The target is the nitrate reductase molybdenum cofactor assembly chaperone from Chloroflexota.

Target sequence: MNQDIVGRLYASFADLLSYPAPSIFDQADDCLAQLQDLCPEAVSAFEHFLRGLRQCELEKLMELYTTTFDMQPVCYPYIGYQLFGESYKRGALMAQLNETYRAFGFLAERELPDHIAVTLRFLGLDAANREGEFCQSLLRSGLIPALEKMIQPFGAESENPYFWLLIALQRFLVQIAEKEFDHAR

Starting nanobody, numbered sequentially along the chain: EVQLVESGGGLVQPGGSLRLSCAASGFSFSPLFIIGWVRRAPGKGEELVARIDLADDETYYADSVKGRFTISADISKNTAYLQMNSLRVEDTAVYYCARLLRRGSSTYIARIWGQGTLVTVSS

This is the structural model for those sequences.
């Protein structure tokens, strides 16, 4: 059976960027193991995330997630918002995401379609579809630029573990985008 | 099928104006897209003439056309435009519309190309 390691990493990051559940600790360990082989460049930042994560009880982590991403957040976790604010362009992107999700039988349950975790989970579904023009634009013109804006509100020496998770994700996405060009050429 | 279709080329005298259009067929423009115009003159390589990032409408122009050409796009119409003013003989080329992907901080690669439209500037 073909194993889509890139797809599993997309799904792992999506899980880690969702509201915390007890499984997050095992999910983080599994993600690190996969990163060590596929994307060594992300490992240092991810280990920083993991150390911060393990210093938190689940209840504290839930509070931290909410203050980071949800209620009066440090950063909004919606790529369309990060790129366009509340605008017609965000609305157009969200409509396009919904149409694309429907075409692949993907459902963004109880979340807006441009939530970063939703977009990551969608990209994790199918290696062949990631090569398509919309998915390549979503990675290169959507996720990567939006993530850069999401990171900005944190300080360079932030002790918030989610900052380090976002840095690790950034390194993973940039690596994936670079490998695409190497293999295509 | 997914393609970009250029129109608006033709014969024009030096100093004249022309407006090129680029329409998406088989797909819709996205705010995530970067659209460019590339030209190939006889015996010359490809030159990126202009590009527009549909997210923030940031534009780039080659020095050879700056101040004379204007790129724009209308996402709702799935169309990009190149307004070419003060045309010169050296602007003679086949003009291609392309959907660009960001490769690095300042580098791009074209993934979808149009068939091109000929612009001839001749006295």
């Amino acid at each position: 059976m073909n194993q889509d390691i890139v797809g599993r990493l997309y799904a792992s990051f999506a899980d880690l960027l969702s509201y915390p559940a007890p499984s997050i600790f095992d999910q983080a360990d599994d993600c690190l193991a996969q990163l060590q082989d596929l994307c060594p460049e992300a490992v240092s930042a991810f280990e920083h995330f993991l150390r911060g994560l393990r210093q938190c009880e689940l209840e504290k982590l839930m509070e931290l997630y909410t203050t980071t991403f949800d209620m009066q957040p440090v950063c909004y976790p919606y790529i369309g918002y990060q790129l366009f604010g509340e605008s017609y362009k965000r609305g157009a992107l969200m409509a396009q995401l919904n149409e694309t999700y429907r075409a692949f039988g993907f459902l963004a349950e109880r979340e807006l379609p441009d939530h970063i975790a939703v977009t990551l989970r969608f990209l994790g579904l199918d290696a062949a579809n990631r090569e398509g023009e919309f998915c390549q634009s979503l990675l290169r013109s959507g996720l990567i630029p939006a993530l850069e804006k999401m990171i900005q509100p944190f300080g360079a020496e932030s002790e918030n573990p989610y900052f380090w998770l976002l840095i690790a994700l950034q390194r993973f996405l940039v690596q994936i985008a670079e490998k695409e060009f190497d293999h295509a050429r | 099928e997914v393609q970009l279709v250029e129109s608006g080329g033709g014969l024009v005298q030096p100093g004249g104006s022309l407006r090129l259009s680029c329409a998406a067929s088989g797909f819709s423009f996205s705010p995530l897209f970067i659209i460019g115009w590339v030209r190939r003159a006889p015996g010359k390589g490809e030159e990126l003439v202009a590009r527009i990032d549909l997210a923030d409408d940031e534009t780039y122009y080659a020095d050879s056309v700056k101040g004379r050409f204007t790129i724009s796009a209308d996402i709702s119409k799935n169309t990009a435009y190149l307004q070419m003013n003060s045309l010169r003989v050296e602007d003679t080329a086949v003009y291609y519309c392309a959907r660009l992907l960001r490769r690095g901080s300042s580098t791009y690669i074209a993934r979808i190309w149009g068939q091109g439209t000929l612009v001839t500037v001749s006295s």

All structures and effects on binding are computed, not measured, and reflect how a structure prediction model judges the interface.

## Mutant 1: P31V+I109Y

P31V+I109Y is predicted to boost binding and replaces the starting design as the incumbent. In CDR1, Val31 keeps proline's contacts with target Phe84 and Lys89 but loses Ala92. In CDR3, Tyr109 rests against target Phe181, as isoleucine did. An aromatic partner may suit that ring, but neither mutation can be credited separately.

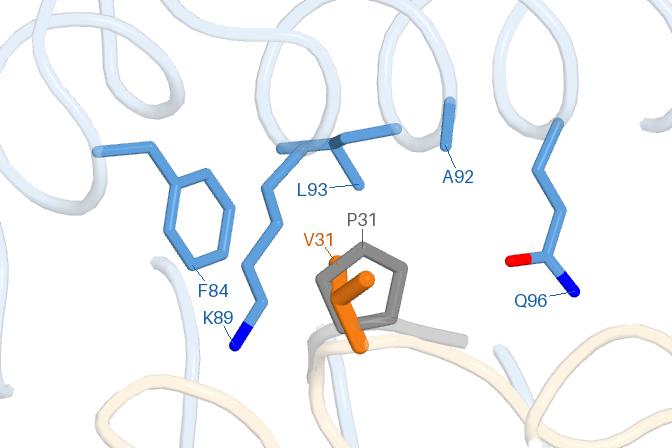
P31V near target Phe84, Lys89 and Ala92, with the old side chain gray, the new one orange and target residues blue. Throughout, dashed lines are the polar contacts of just the one model drawn; the discussion ignores those that don't recur across predictions.

## Mutant 2: S28N+R103W

With S28N+R103W, predicted affinity is essentially unchanged, so the incumbent stays. CDR1 position 28 only grazes the target, at Gln96 before and Glu99 after. In CDR3, Trp103 preserves arginine's contact with target Phe181, which may be why the swap is tolerated.

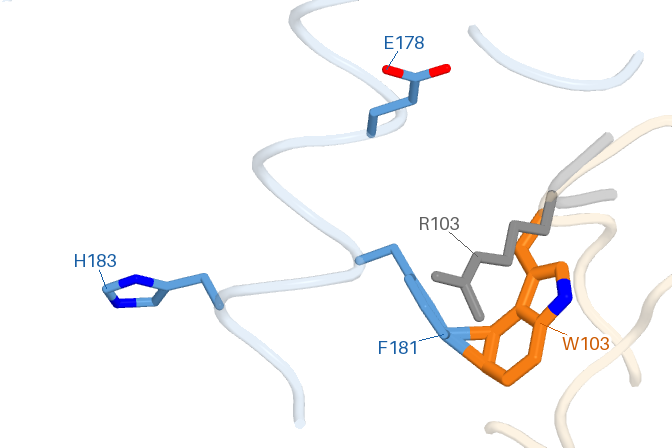
R103W beside target Glu178, Phe181 and His183.

## Mutant 3: R111Y

R111Y is predicted to diminish binding greatly and is dropped. The incumbent's Arg111, in CDR3, forms a salt bridge with target Glu133 and a hydrogen bond to the Glu131 backbone. Losing a positive charge at this acidic patch is a plausible cause, though the mutant cannot be placed reliably on the target.

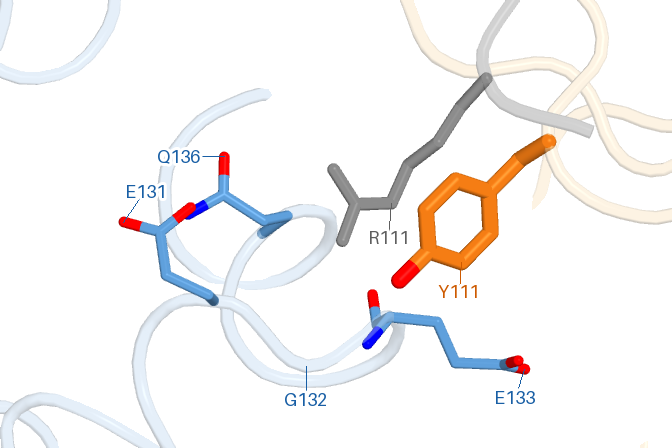
R111Y with target Glu131, Glu133 and Gln136.

## Mutant 4: L101H+Y109N

Predicted affinity decreases with L101H+Y109N, and the incumbent holds. In CDR3, His101 keeps leucine's contacts with target Gln136 and Arg140 and adds a hydrogen bond to Glu133. Binder Asn109 leaves target Phe181 to hydrogen-bond with His183. The new polar contacts may not repay the lost aromatic packing.

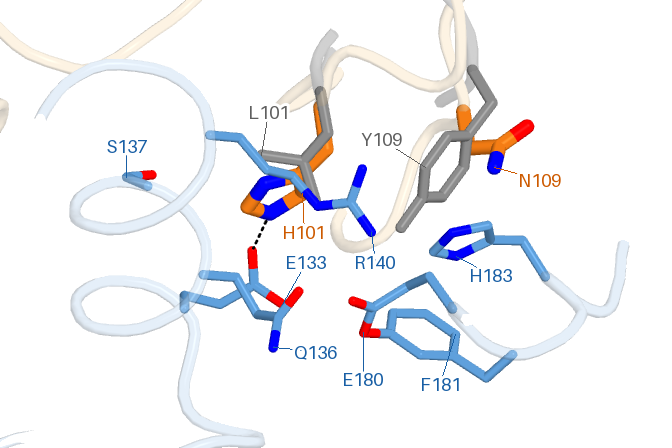
L101H+Y109N among target Glu133, Arg140, Phe181 and His183.

## Mutant 5: I112R

I112R increases predicted affinity and joins P31V+I109Y in the incumbent. At this CDR3 position, isoleucine lay against target Glu133, whereas arginine forms a salt bridge with it. Giving the carboxylate a complementary charge probably helps. Elsewhere, binder Arg103 gains a salt bridge to target Glu178, and binder Leu32 reaches target Phe84.

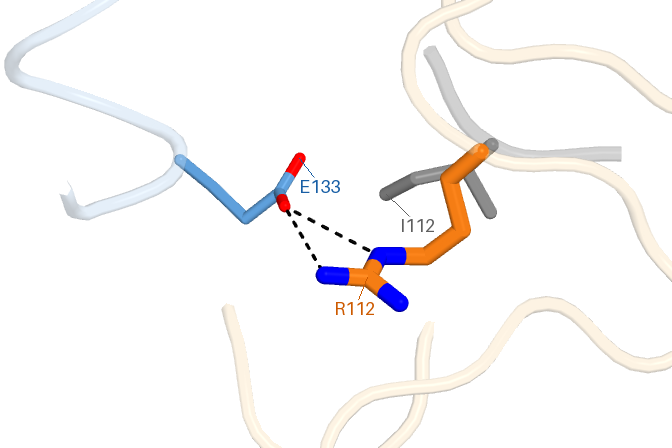
I112R next to target Glu133.

## Mutant 6: L101Q+R103I

L101Q+R103I brings a large decrease in predicted affinity and is discarded. Binder Gln101 still touches target Arg140 but loses Gln136. Binder Ile103 stays against target Phe181 but cannot replace arginine's salt bridge to Glu178. Both losses may contribute.

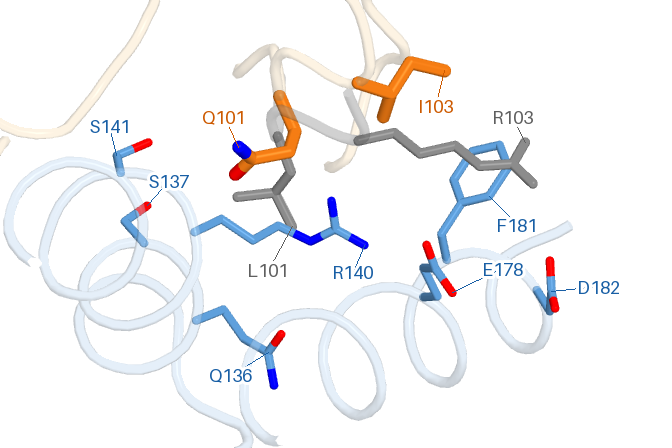
L101Q+R103I near target Gln136, Arg140, Glu178 and Phe181.

## Mutant 7: L32T+L101Y

The pair L32T+L101Y is predicted to diminish binding severely, leaving the incumbent in place. In CDR1, Leu32 nestles among target Phe84, Leu93, Ser137, Leu138, Ser141 and Gly142. Smaller, more polar threonine may fill this site poorly, and tyrosine may crowd binder position 101. No trustworthy bound structure emerges, so both ideas are tentative.

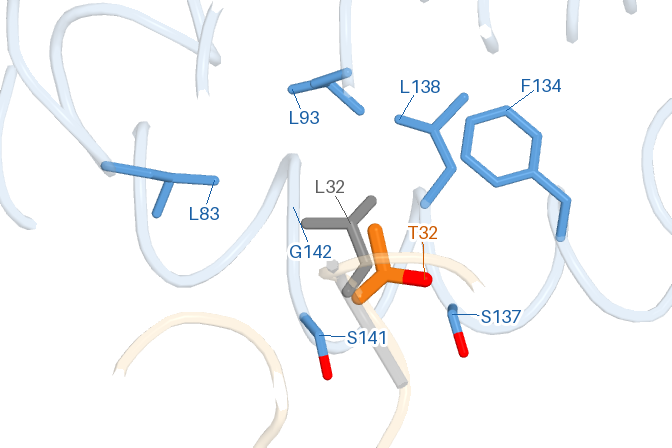
L32T, overlaid on the incumbent's pose, with target Leu93, Leu138 and Ser141.

## Mutant 8: L101E

L101E decreases predicted affinity and is not kept. Binder Glu101 gains a salt bridge to target Arg140 but gives up leucine's packing on Gln136, and binder Tyr109 loses a hydrogen bond to that same arginine. A new charge pair apparently need not outweigh the contacts it displaces.

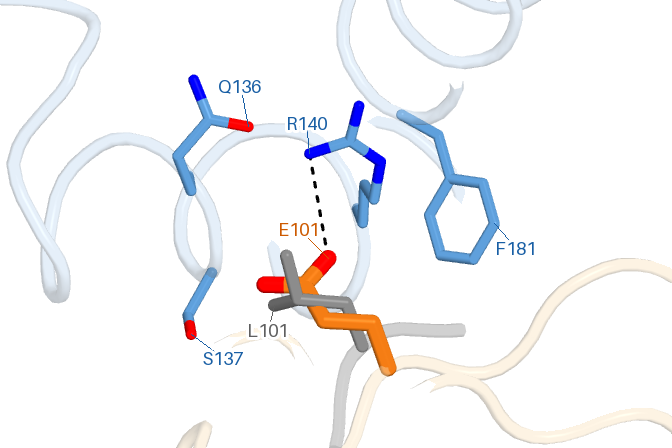
L101E beside target Gln136 and Arg140.

## Mutant 9: L101W+Y109E

For L101W+Y109E, predicted affinity decreases sharply, and the incumbent remains. Binder Trp101 retains the contacts with target Gln136 and Arg140. Binder Glu109 still meets target Phe181 but loses tyrosine's packing and hydrogen bond with Arg140. Binder Leu32 also loses target Phe84 and Gly142, suggesting a disturbance that spreads beyond CDR3.

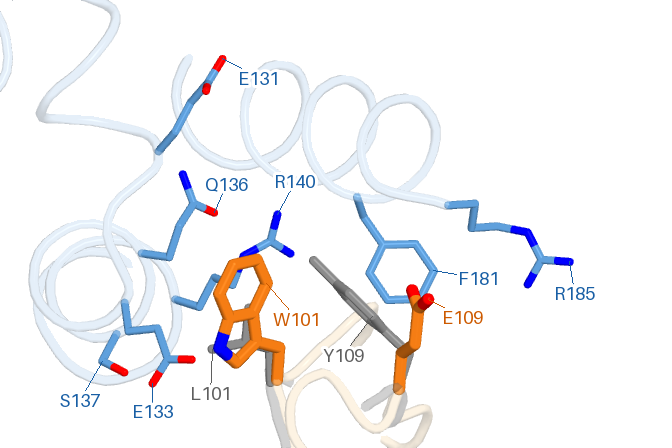
L101W+Y109E with target Gln136, Arg140 and Phe181.

## Mutant 10: Y109V+R111G

Y109V+R111G is predicted to diminish binding and is set aside. Binder Val109 touches target Phe181 but no longer Arg140. Binder Gly111, lacking a side chain, forfeits the bonds to target Glu131 and Glu133. Both replacements seem too short to reach the polar partners.

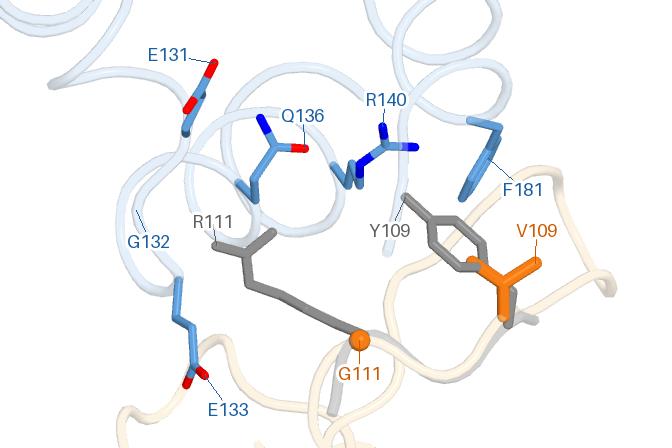
Y109V+R111G near target Glu131, Glu133, Arg140 and Phe181.

## Mutant 11: R103I

On its own, R103I decreases predicted affinity, so the incumbent keeps arginine. Contact with target Phe181 survives, but the Glu178 salt bridge goes, as does binder Tyr109's hydrogen bond to target Arg140. Charge may be only part of the reason, since tryptophan was tolerated before that bridge appeared. The steeper decline in mutant 6 suggests that L101Q adds its own cost.

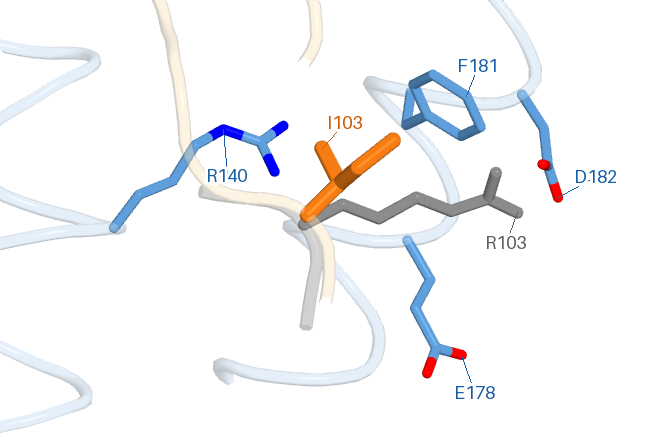
R103I among target Arg140, Glu178, Phe181 and Asp182.

## Mutant 12: R103K+R111K

R103K+R111K is predicted to diminish binding, and neither lysine is retained. Binder Lys103 still contacts target Phe181, and binder Lys111 still bonds to the target's Glu131 backbone, but their respective salt bridges to Glu178 and Glu133 disappear. Charge is conserved, so arginine's reach and broad guanidinium group probably matter at one or both sites.

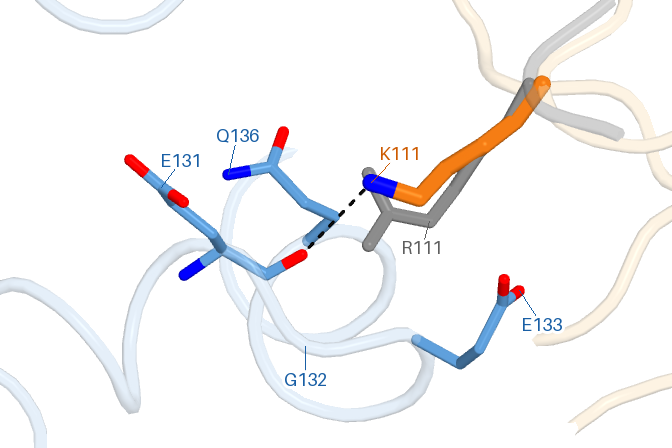
R111K beside target Glu131 and Glu133.

## Mutant 13: A55S+R99H

Predicted affinity increases with A55S+R99H, making this mutant the incumbent. In CDR2, Ser55 reproduces alanine's contacts with target Phe84 and Lys89. In CDR3, His99 gives up arginine's salt bridge to target Glu133, but packs against that residue and hydrogen-bonds to it and Ser137. Binder Arg103 also gains a salt bridge to target Asp182. Compact histidine may let the loop settle better, though the two mutations are not tested apart.

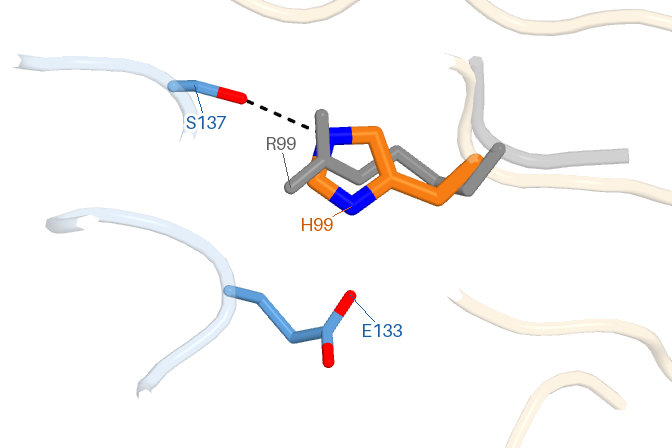
R99H with target Glu133 and Ser137.

## Mutant 14: F29E+S30M

F29E+S30M is predicted to diminish binding substantially and is dropped. In CDR1, Phe29 only brushed the target, whereas Glu29 hydrogen-bonds to target Tyr88 and, through its backbone, Gln96. Binder Met30 loses serine's hydrogen bond to target Gln96 and contact with Phe134, finding no stable partner. That loss may be responsible, or Phe29 may have supported the loop's shape.

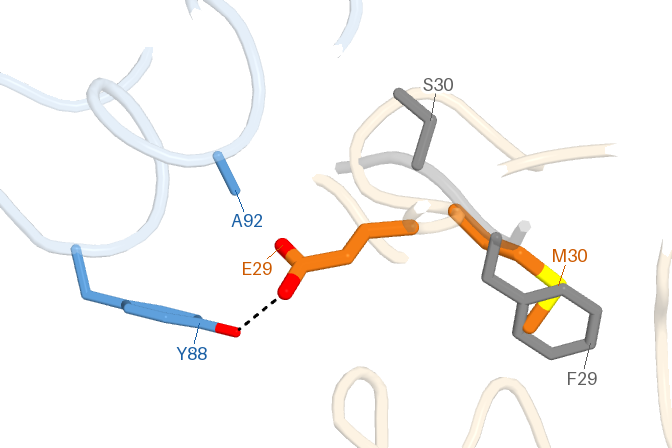
F29E+S30M near target Tyr88 and Ala92, with the old binder overlaid on the new pose.

## Mutant 15: L101K+R111H

With L101K+R111H, predicted affinity decreases steeply, and the incumbent stands. Binder Lys101 loses target Gln136 and brings a positive charge close to Arg140. Binder His111 touches target Glu133 but lacks arginine's salt bridges to it and Glu131. Added repulsion probably compounds the lost attraction.

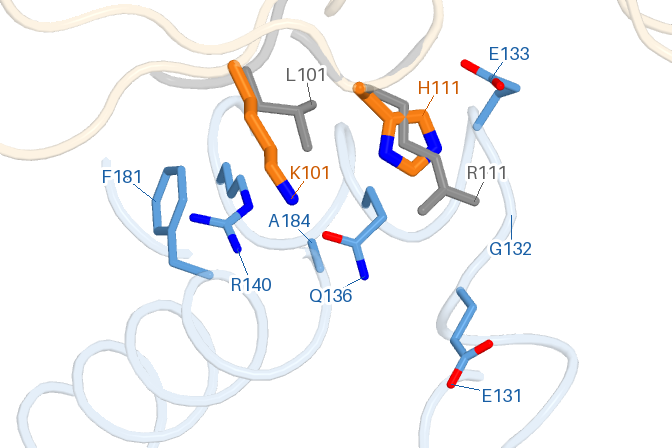
L101K+R111H among target Glu131, Glu133, Gln136 and Arg140.

## The final design

The best design carries P31V+A55S+R99H+I109Y+I112R. Its predicted affinity is far higher than the starting nanobody's, and its interface is modelled with confidence.

Final sequence: EVQLVESGGGLVQPGGSLRLSCAASGFSFSVLFIIGWVRRAPGKGEELVARIDLSDDETYYADSVKGRFTISADISKNTAYLQMNSLRVEDTAVYYCAHLLRRGSSTYYARRWGQGTLVTVSS

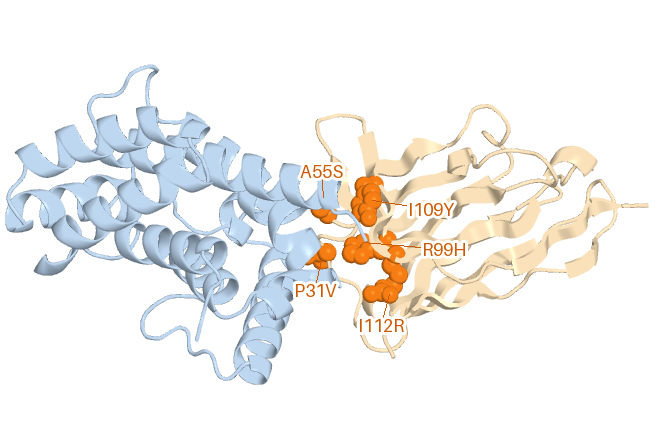
The final complex, with the target pale blue, the binder pale orange and side chains that differ from the start as orange spheres.

## What this target wants

The predictions favor arginines facing the target's acidic patches: binder Arg111 at Glu131 and Glu133, binder Arg112 at Glu133, and binder Arg103 at Glu178 and Asp182. Binder position 99 accommodates a hydrogen-bonding histidine, so not every neighbor of Glu133 needs a salt bridge.

They also favor nonpolar packing, with binder Val31 and Leu32 against target Phe84 and Leu93, binder Leu101 along target Gln136 and Arg140, and the binder's aromatic Tyr109 on target Phe181. Among the polar contacts, binder Ser30 bonds to target Gln96, and binder Asp57, never varied, pairs with target Lys89.

The predictions argue against replacing binder Arg111, shortening Arg103, or putting polar, charged or bulky side chains at position 101. They also discourage trading away the binder's Leu32, Tyr109 or Phe29 and Ser30, although that evidence comes only from paired mutations.